Sequence edits in a nanobody against a Polyangium protein

The target was a carboxypeptidase-like regulatory domain-containing protein from Polyangium, possibly a single domain of it: MGKIRAAMVSLALVSIAPRAEAQDASLAGYVREAPSLRAVPAMTVRLLAPPGARQPEMLTLTNVQGQFRFSSLSPGSYMLEVLQGTHVVSREIVEVSGEATKDVIVRRVP

The starting binder was a 114-residue nanobody (VHH): QVQLVESGGGLVQAGGSLRLSCAASGSLGSNYVRGWYRQAPGKQRELVAAITSDGIIAYADSVKGRFTLSRDNAKNTVYLQMNSLKPEDTAVYYCNVLRGTHYWGQGTQVTVSS

Structure prediction before any mutation:
């Protein structure tokens, strides 16, 4: 929770404008299936944060275009998993800084 | 530890409706996916519908337009409204919460006769 920035840093009573820059990164992408490369909707996408993070796990679903998005991330190395039911069908390390993108190709299980 | 209790299954004729409920007994926190899976005899368990903690909902293609997932946060419960039921919808329906690991209910049988 750092504070303030700019010219009156010492006097600016530390009201509460903590910056959100430490959590302003994002990760988005598409999930497609091999070999057709068709979009895969309704897949669970899990993002596992680096050790020590306050929010160690984030979860979303792919939309009809196979898109997923995580926002308000701290920069770092994350584990990105795509799940079909209870099966993890893709697991990859993703470096997140700024607005990162990652497309995932999965092979669905029967 | 989260415990899940399903209710609302049964026998219904094709074209009919059923509403399943799944109450959770335990804190789900602010990051989860919960919803419904189903498993027909001899088949793999498949996703039917799911909702994220922040309200994103997805449906399997086979149920879109016929099934509606909803949530009542005050009762810690999700509902699956199943309309226009078909014999192909016959399965054991399981509620699920993913939060670190998967938590499962015991399952409720839905049987759709032709």
């Amino acid at each position: 929770m750092g504070k303030i920035r700019a010219a009156m840093v010492s006097l600016a009573l530390v009201s509460i404008a903590p910056r959100a820059e430490a959590q302003d990164a994002s990760l988005a992408g598409y999930v497609r299936e091999a070999p057709s490369l068709r979009a895969v909707p309704a897949m669970t996408v899990r993002l596992l944060a680096p050790p020590g993070a306050r929010q160690p796990e984030m979860l979303t679903l792919t939309n009809v275009q196979g898109q997923f998005r995580f926002s308000s991330l701290s920069p770092g190395s994350y584990m990105l998993e795509v799940l079909q039911g209870t099966h993890v069908v893709s697991r990859e390390i993703v470096e997140v800084s700024g607005e990162a993108t990652k497309d995932v190709i999965v092979r669905r299980v029967p | 530890q989260v415990q899940l209790v399903e209710s609302g299954g049964g026998l219904v004729q094709a074209g009919g409706s059923l509403r399943l409920s799944c109450a959770a007994s335990g804190s789900l926190g602010s990051n989860y996916v919960r919803g419904w899976y189903r498993q027909a005899p001899g088949k793999q368990r498949e996703l039917v519908a799911a909702i994220t903690s922040d309200g994103i909902i997805a449906y399997a293609d086979s149920v879109k337009g016929r099934f509606t997932l909803s949530r009542d946060n005050a009762k810690n419960t999700v509902y699956l409204q199943m309309n226009s039921l078909k014999p192909e919808d016959t399965a054991v329906y399981y509620c699920n919460v993913l939060r670190g690991t998967h938590y499962w209910g015991q399952g409720t049988q839905v049987t759709v006769s032709s």

The site lay mainly on the target's strands, around A42, T44, R46 and the stretch from E57 to L61, with a loop carrying G85 and T86 alongside. The starting binder met it with all three complementarity-determining regions (CDRs) and several framework residues. Numbering is sequential along each chain and follows no antibody scheme.

All structures and binding outcomes here came from computation, and none was measured. Each variant was made from the running best and compared with it.

Variant 1. N31H, in CDR1, was computed to be strongly unfavorable. Binder N31 had only grazed target Q55, E57, M58 and L59, and with histidine no reliable complex was predicted. Such light contacts did not explain so large a loss. The starting design remained the running best.

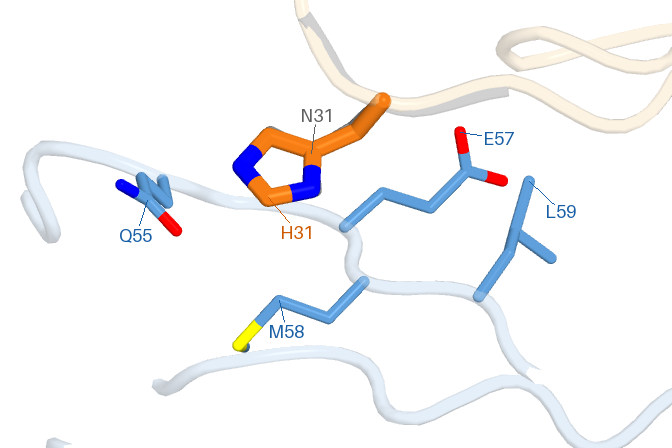
N31H beside target Q55, E57, M58 and L59, with the old side chain in gray, the new one in orange and target residues in blue. Dashes in these pictures mark polar contacts in a single prediction; the text goes by what most predictions agree on, which may be fewer bonds.

Variant 2. The CDR1 edit V33I was computed to be favorable. Valine had packed on target L59, while isoleucine also reached T44 and L61. Isoleucine keeps valine's branched, nonpolar character and adds one carbon, which probably let it cover more of the patch formed by these leucines and threonine. I33 was carried forward.

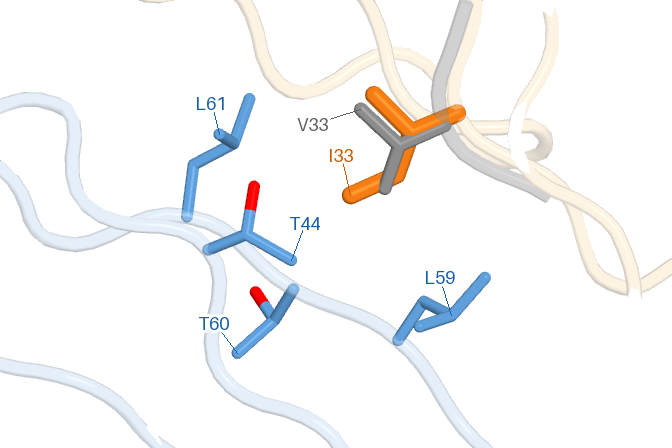
V33I with target T44, L59, T60 and L61.

Variant 3. N31I and I33V in CDR1, A58G in CDR2 and H102F in CDR3 were together computed to be highly unfavorable. No dependable pose emerged. The edits shortened the side chain that had lain on target T44, L59 and L61 and removed the methyl group that had touched A42 and L61. Thinner packing was a possible cause, but no single edit could be blamed, and none was kept.

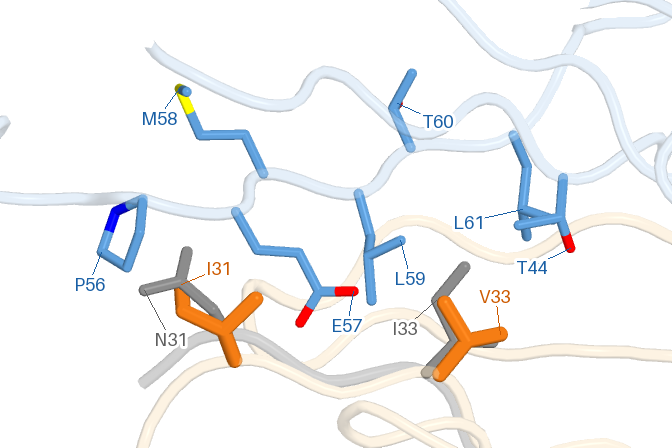
N31I and I33V with target T44 and P56 through L61.

Variant 4. For A58Y, in CDR2, the computed effect was sharply unfavorable. Alanine had sat against target A42 and L61, whereas the tyrosine variant could not be placed with confidence. A spot that suited a methyl group may have had no room for an aromatic ring. A58 stayed.

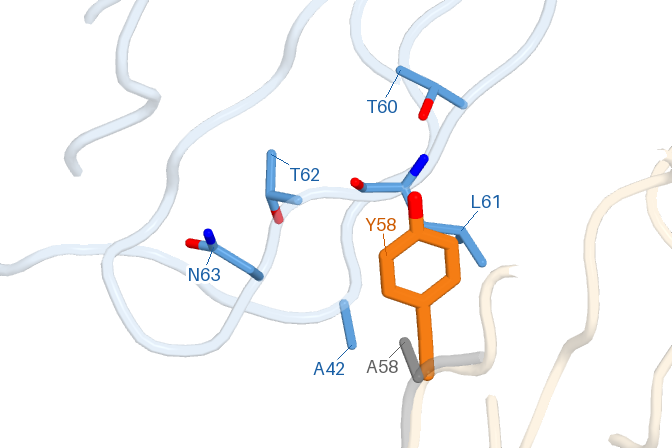
A58Y laid onto the earlier design's pose, near target A42, T60, L61, T62 and N63.

Variant 5. I33Y, in CDR1, was computed to be very unfavorable. Isoleucine's packing on target T44, L59 and L61 gave way to an uncertain binding mode. Tyrosine is longer, flatter and tipped with a hydroxyl, so it probably could not fit where a compact aliphatic group had. I33 was retained.

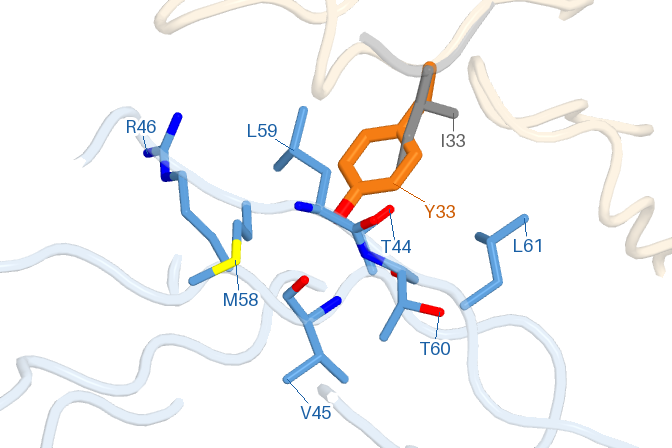
I33Y laid onto the earlier design's pose, near target T44, R46, L59 and L61.

Variant 6. On its own, the CDR3 edit H102F was computed to be favorable. Histidine had packed on target T86, and phenylalanine kept that contact while extending to L83. A slightly larger ring without polar nitrogens is plausibly a better partner for a leucine. F102 joined the running best, illustrating how a useful edit can be hidden in a poor combination such as variant 3.

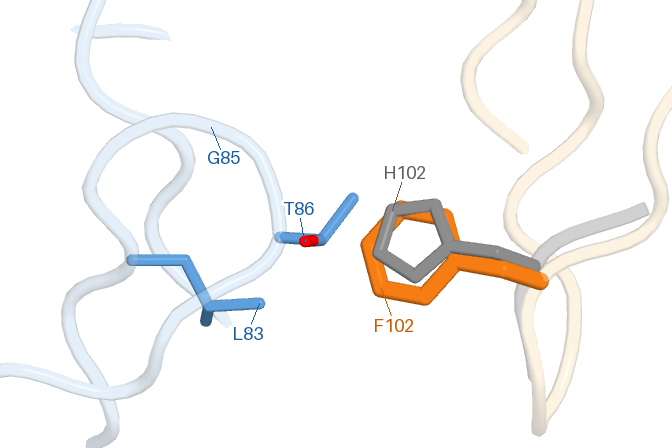
H102F with target L83, G85 and T86.

Variant 7. N31I, in CDR1, was computed to be unfavorable. Asparagine had brushed target P56 through L59, while isoleucine packed on M58 and L59. The closer nonpolar contact did not bring a better prediction. One possible reason was that this position, beside the target's charged E57, suited a side chain able to hydrogen bond. N31 stayed.

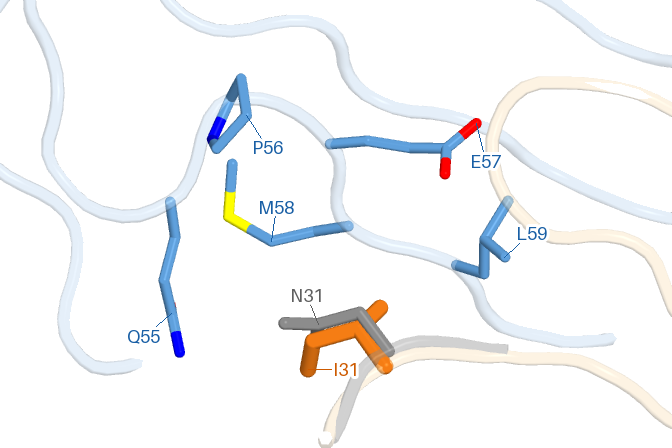
N31I beside target Q55 through L59.

Variant 8. The computed outcome of T52S, in CDR2, was favorable. Serine packed on target T60 and L61 just as threonine had, and the differences appeared elsewhere. Binder D54 gained a hydrogen bond to target T60, and binder N31 hydrogen bonded to the backbone of target E57 and packed on M58. Binder A58 lost its contact with target L61. Removing a methyl group may have let the loops settle closer to the strand. S52 was carried forward.

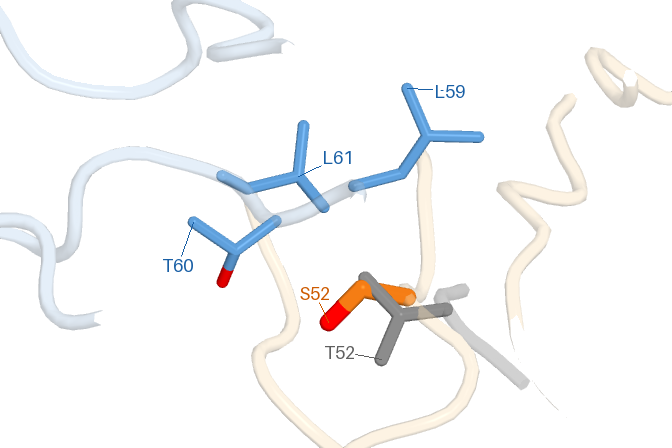
T52S with target L59, T60 and L61.

Variant 9. N31H and R34M in CDR1, I56Q in CDR2 and G100R in CDR3 were computed to be favorable as a set. H31 gave up asparagine's hydrogen bond to the target E57 backbone but packed on Q55 as well as E57 and M58. Position 34 had no steady target contact before or after, and Q56 only skimmed the target where isoleucine had packed on L61 and N63. R100 kept glycine's backbone hydrogen bond to target E57 but lost the one to R46.

Nearby, binder A58 regained target L61, while binder A50 lost it and binder I33 lost target T60. These mixed changes gave no clear explanation, and no edit could take the credit alone. All four were carried forward, including the histidine that had fared badly in variant 1.

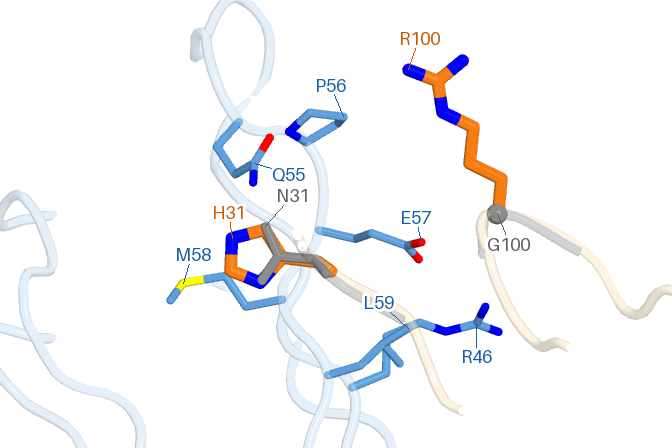
N31H and G100R with target R46 and Q55 through L59.

Variant 10. I33Y, now made in the updated CDR1, was computed to be strongly unfavorable. Isoleucine had still been resting on target T44, L59 and L61, and tyrosine again left no credible pose. The same result in a second background strengthened the inference that the ring did not fit here. I33 stayed.

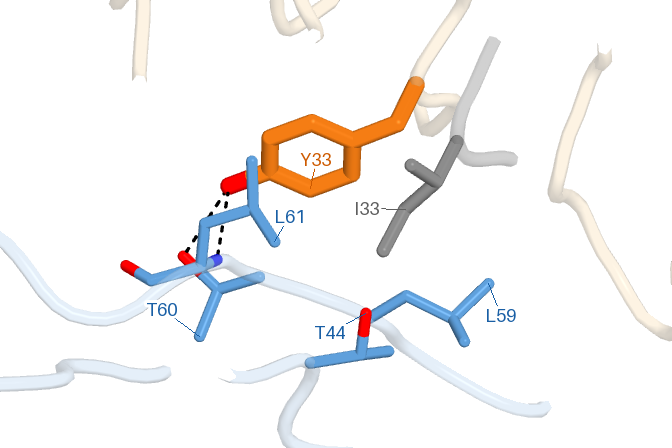
I33Y with target T44, L59, T60 and L61.

Variant 11. H31N and I33V in CDR1, with S52T and Q56I in CDR2, restored four starting residues and were computed to be markedly unfavorable. N31 hydrogen bonded to target Q55 but no longer packed on M58, and V33 lost target T44. T52 kept serine's partners, and I56 made only faint contact. Binder D54 lost its hydrogen bond to target T60, and new packing by binder L47 on target A42 and binder A50 on target L61 evidently did not compensate. That hydrogen bond had arrived with S52, suggesting a link, though the edits were not separated here. The running best was unchanged.

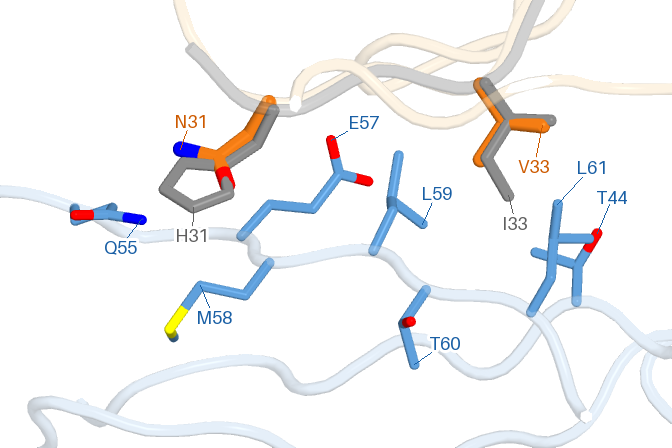
H31N and I33V with target T44, Q55 and E57 through L61.

Variant 12. Combining Y32H in CDR1, D54W in CDR2, and L98K and F102H in CDR3 was computed to be highly unfavorable. The complex could not be modelled reliably. Binder Y32 had lightly touched target L59, D54 had hydrogen bonded to target T60, L98 had packed on target L59, and F102 had covered target L83 and T86. Putting a bulky ring at a polar contact and polar groups at nonpolar ones could each have hurt. None of the edits was kept.

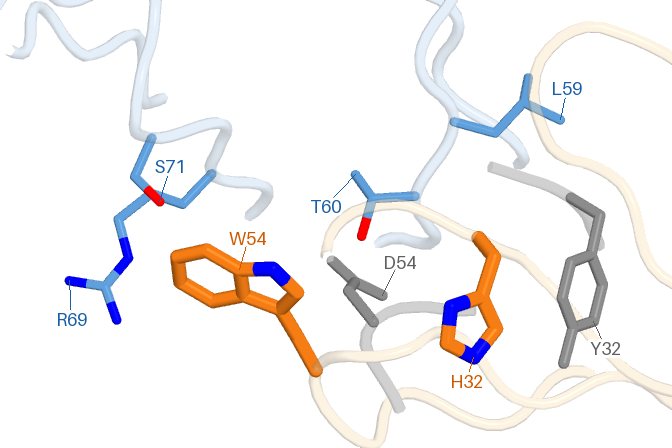
D54W and Y32H with target L59, T60, R69 and S71.

Variant 13. Y32L in CDR1, S52K and Q56R in CDR2, and F102M in CDR3 gave a computed outcome that was very unfavorable. The prediction settled on no trustworthy pose. Lysine may have been too long for serine's place against target T60 and L61, and methionine removed the ring that had lain on target L83 and T86. Binder Y32 and Q56 had made only slight contacts. The cause could not be isolated, and the set was dropped.

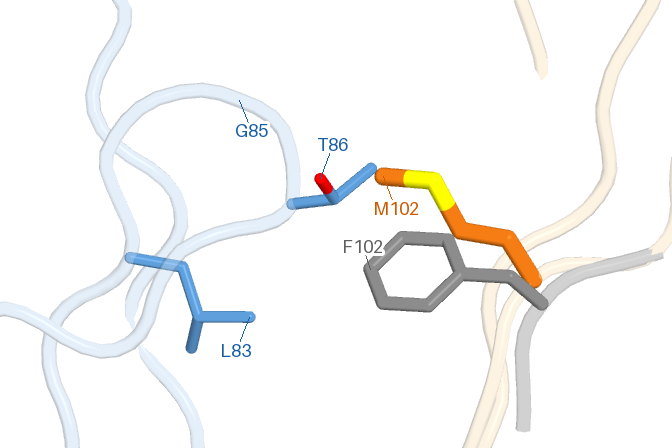
F102M laid onto the earlier design's pose, near target L83, G85 and T86.

Variant 14. I33V alone, in CDR1, was computed to be roughly neutral. Valine packed on target L61 but missed T44 and L59, which isoleucine had reached. The advantage seen in variant 2 therefore seemed to depend on the surrounding sequence, and this edit alone did not account for the loss in variant 11. I33 remained in the running best.

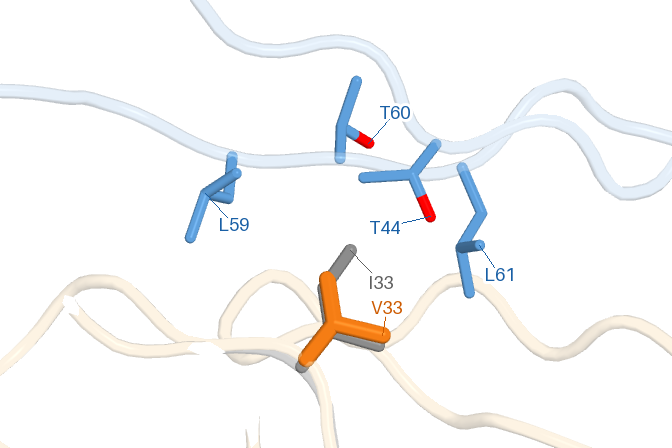
I33V with target T44, L59, T60 and L61.

Variant 15. L98P, in CDR3, was computed to be sharply unfavorable. Proline still packed on target L59, but the surrounding contacts shifted. Binder H31 gained a backbone-to-backbone hydrogen bond with target L59, the backbone of binder R99 bonded to target R46, and binder I33 reached target T60. Meanwhile binder H31, Y37 and A58 lost their packing on target E57, G85 and L61, respectively. Proline restricts the backbone and lacks an amide hydrogen, so it may have reshaped CDR3 and shifted the binder. L98 stayed.

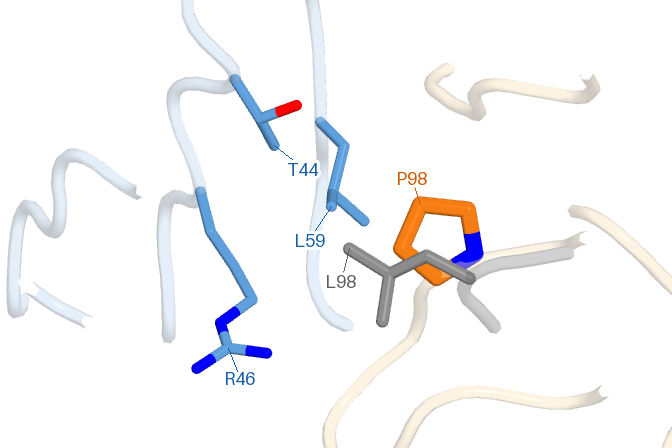
L98P with target T44, R46 and L59.

Variant 16. H31L in CDR1, together with R99Y, R100H and F102Y in CDR3, was computed to be strongly unfavorable. No convincing complex was obtained. Binder H31, R99 and R100 had all been near target E57, so losing a polar ring and both arginines may have made a poorer match for that acidic residue. Y102 also added a hydroxyl to the ring that had packed on target L83 and T86. The individual effects were unresolved, and nothing was carried forward.

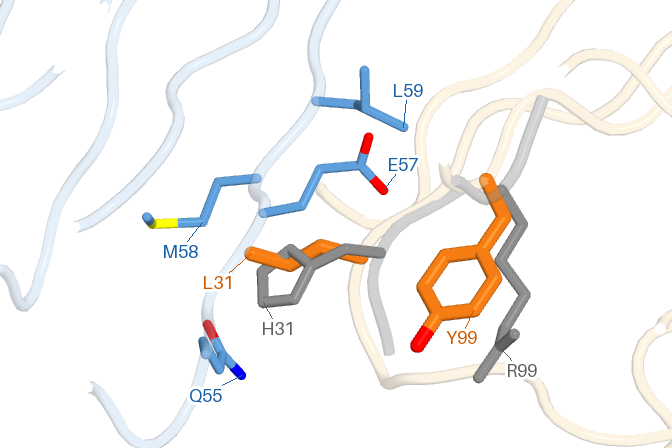
H31L and R99Y with target Q55, E57, M58 and L59.

Variant 17. For the CDR3 edit L98D, the computed result was unfavorable. Aspartate still touched target L59 and added a salt bridge with target R46. Binder R100 traded its backbone hydrogen bond to target E57 for a salt bridge, and binder H31 reached target P56. The new charge pairs probably did not repay the cost of pulling a carboxylate from water and setting it against a leucine. L98 was retained.

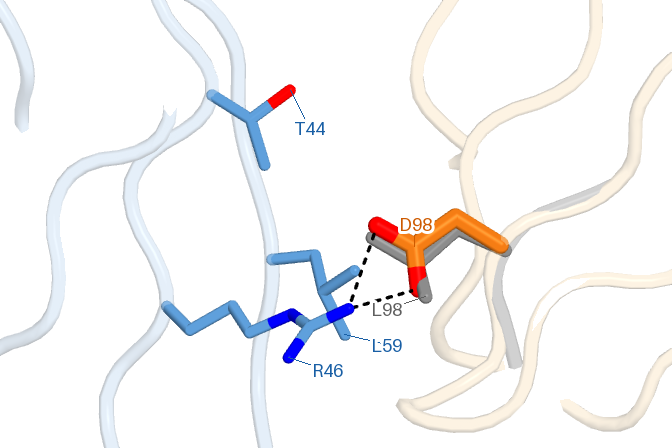
L98D with target T44, R46 and L59.

Variant 18. Q56I, in CDR2, was computed to make little difference. Glutamine had grazed target T60, L61 and N63, while isoleucine packed on L61 and N63. The firmer contact brought no clear predicted gain, suggesting a tolerant position at the edge of the site. Q56 stayed.

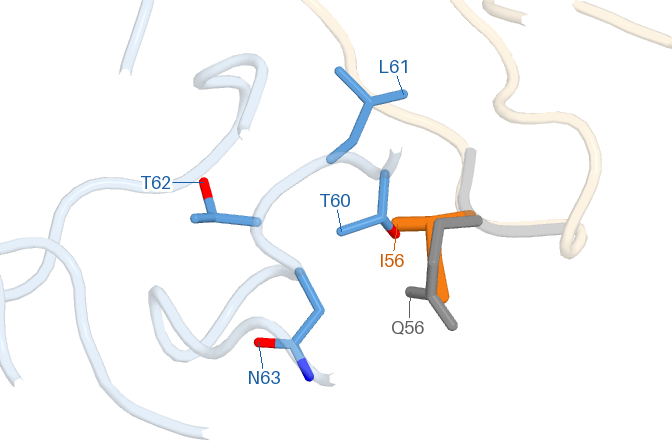
Q56I with target T60, L61, T62 and N63.

Variant 19. Y32A, in CDR1, was computed to be highly unfavorable. Tyrosine had only brushed target L59, and alanine made no steady contact. Binder H31 lost its packing on target E57, and binder R100 lost its backbone hydrogen bond to the same residue. Binder R99 gained a salt bridge with target E57 and a backbone hydrogen bond to R46, and binder I33 reached target T60. Given how little it touched the target, Y32 may have mattered by supporting the neighboring loops. It was retained.

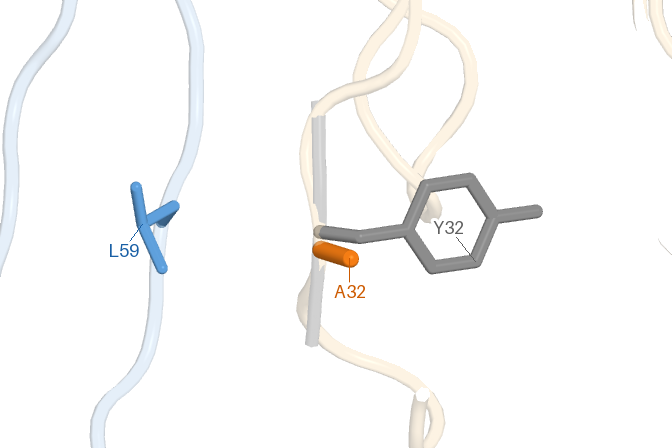
Y32A near target L59.

The overall best was variant 9, which carried N31H, V33I, R34M, T52S, I56Q, G100R and H102F. Its interface was predicted with confidence, and it was computed to be far more favorable than the starting design.

Its sequence was: QVQLVESGGGLVQAGGSLRLSCAASGSLGSHYIMGWYRQAPGKQRELVAAISSDGQIAYADSVKGRFTLSRDNAKNTVYLQMNSLKPEDTAVYYCNVLRRTFYWGQGTQVTVSS

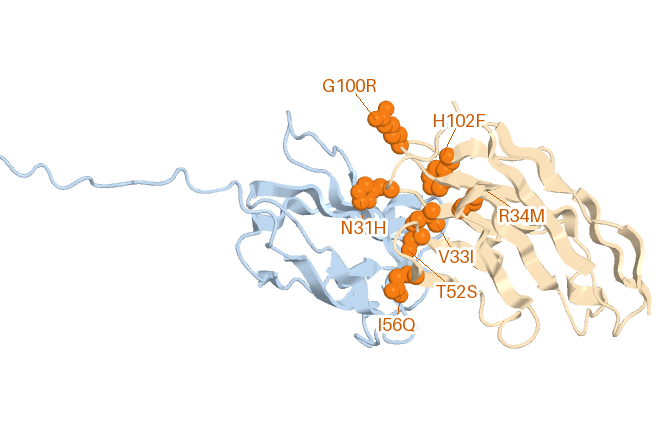
The whole final complex, with the target in pale blue, the binder in pale orange and side chains that differ from the start as orange spheres.

On this target, the predictions favored compact nonpolar side chains over the patch formed by T44, L59 and L61. That meant isoleucine at binder position 33, with valine comparable in the final background, and leucine at 98. They also favored small residues at binder positions 52 and 58, with S52 against target T60 and L61 and A58 against target A42 and L61. Target L83 and T86 were best served by a nonpolar ring, binder F102, while framework residues Y37 and W104 packed on target G85 and T86.

Around this packing, the best model had hydrogen bonds from binder D54 to target T60 and from the binder R100 backbone to target E57. Binder H31 lay on target Q55, E57 and M58, though histidine there was supported only in combination with other edits. Binder position 56 accepted either glutamine or isoleucine.

The predictions argued against tyrosine at binder positions 33 and 58, proline or aspartate at 98, isoleucine at 31, and trimming Y32 to alanine. They favored modest changes in shape that preserved the fit along the target strand, and extra salt bridges did not make up for disturbing it.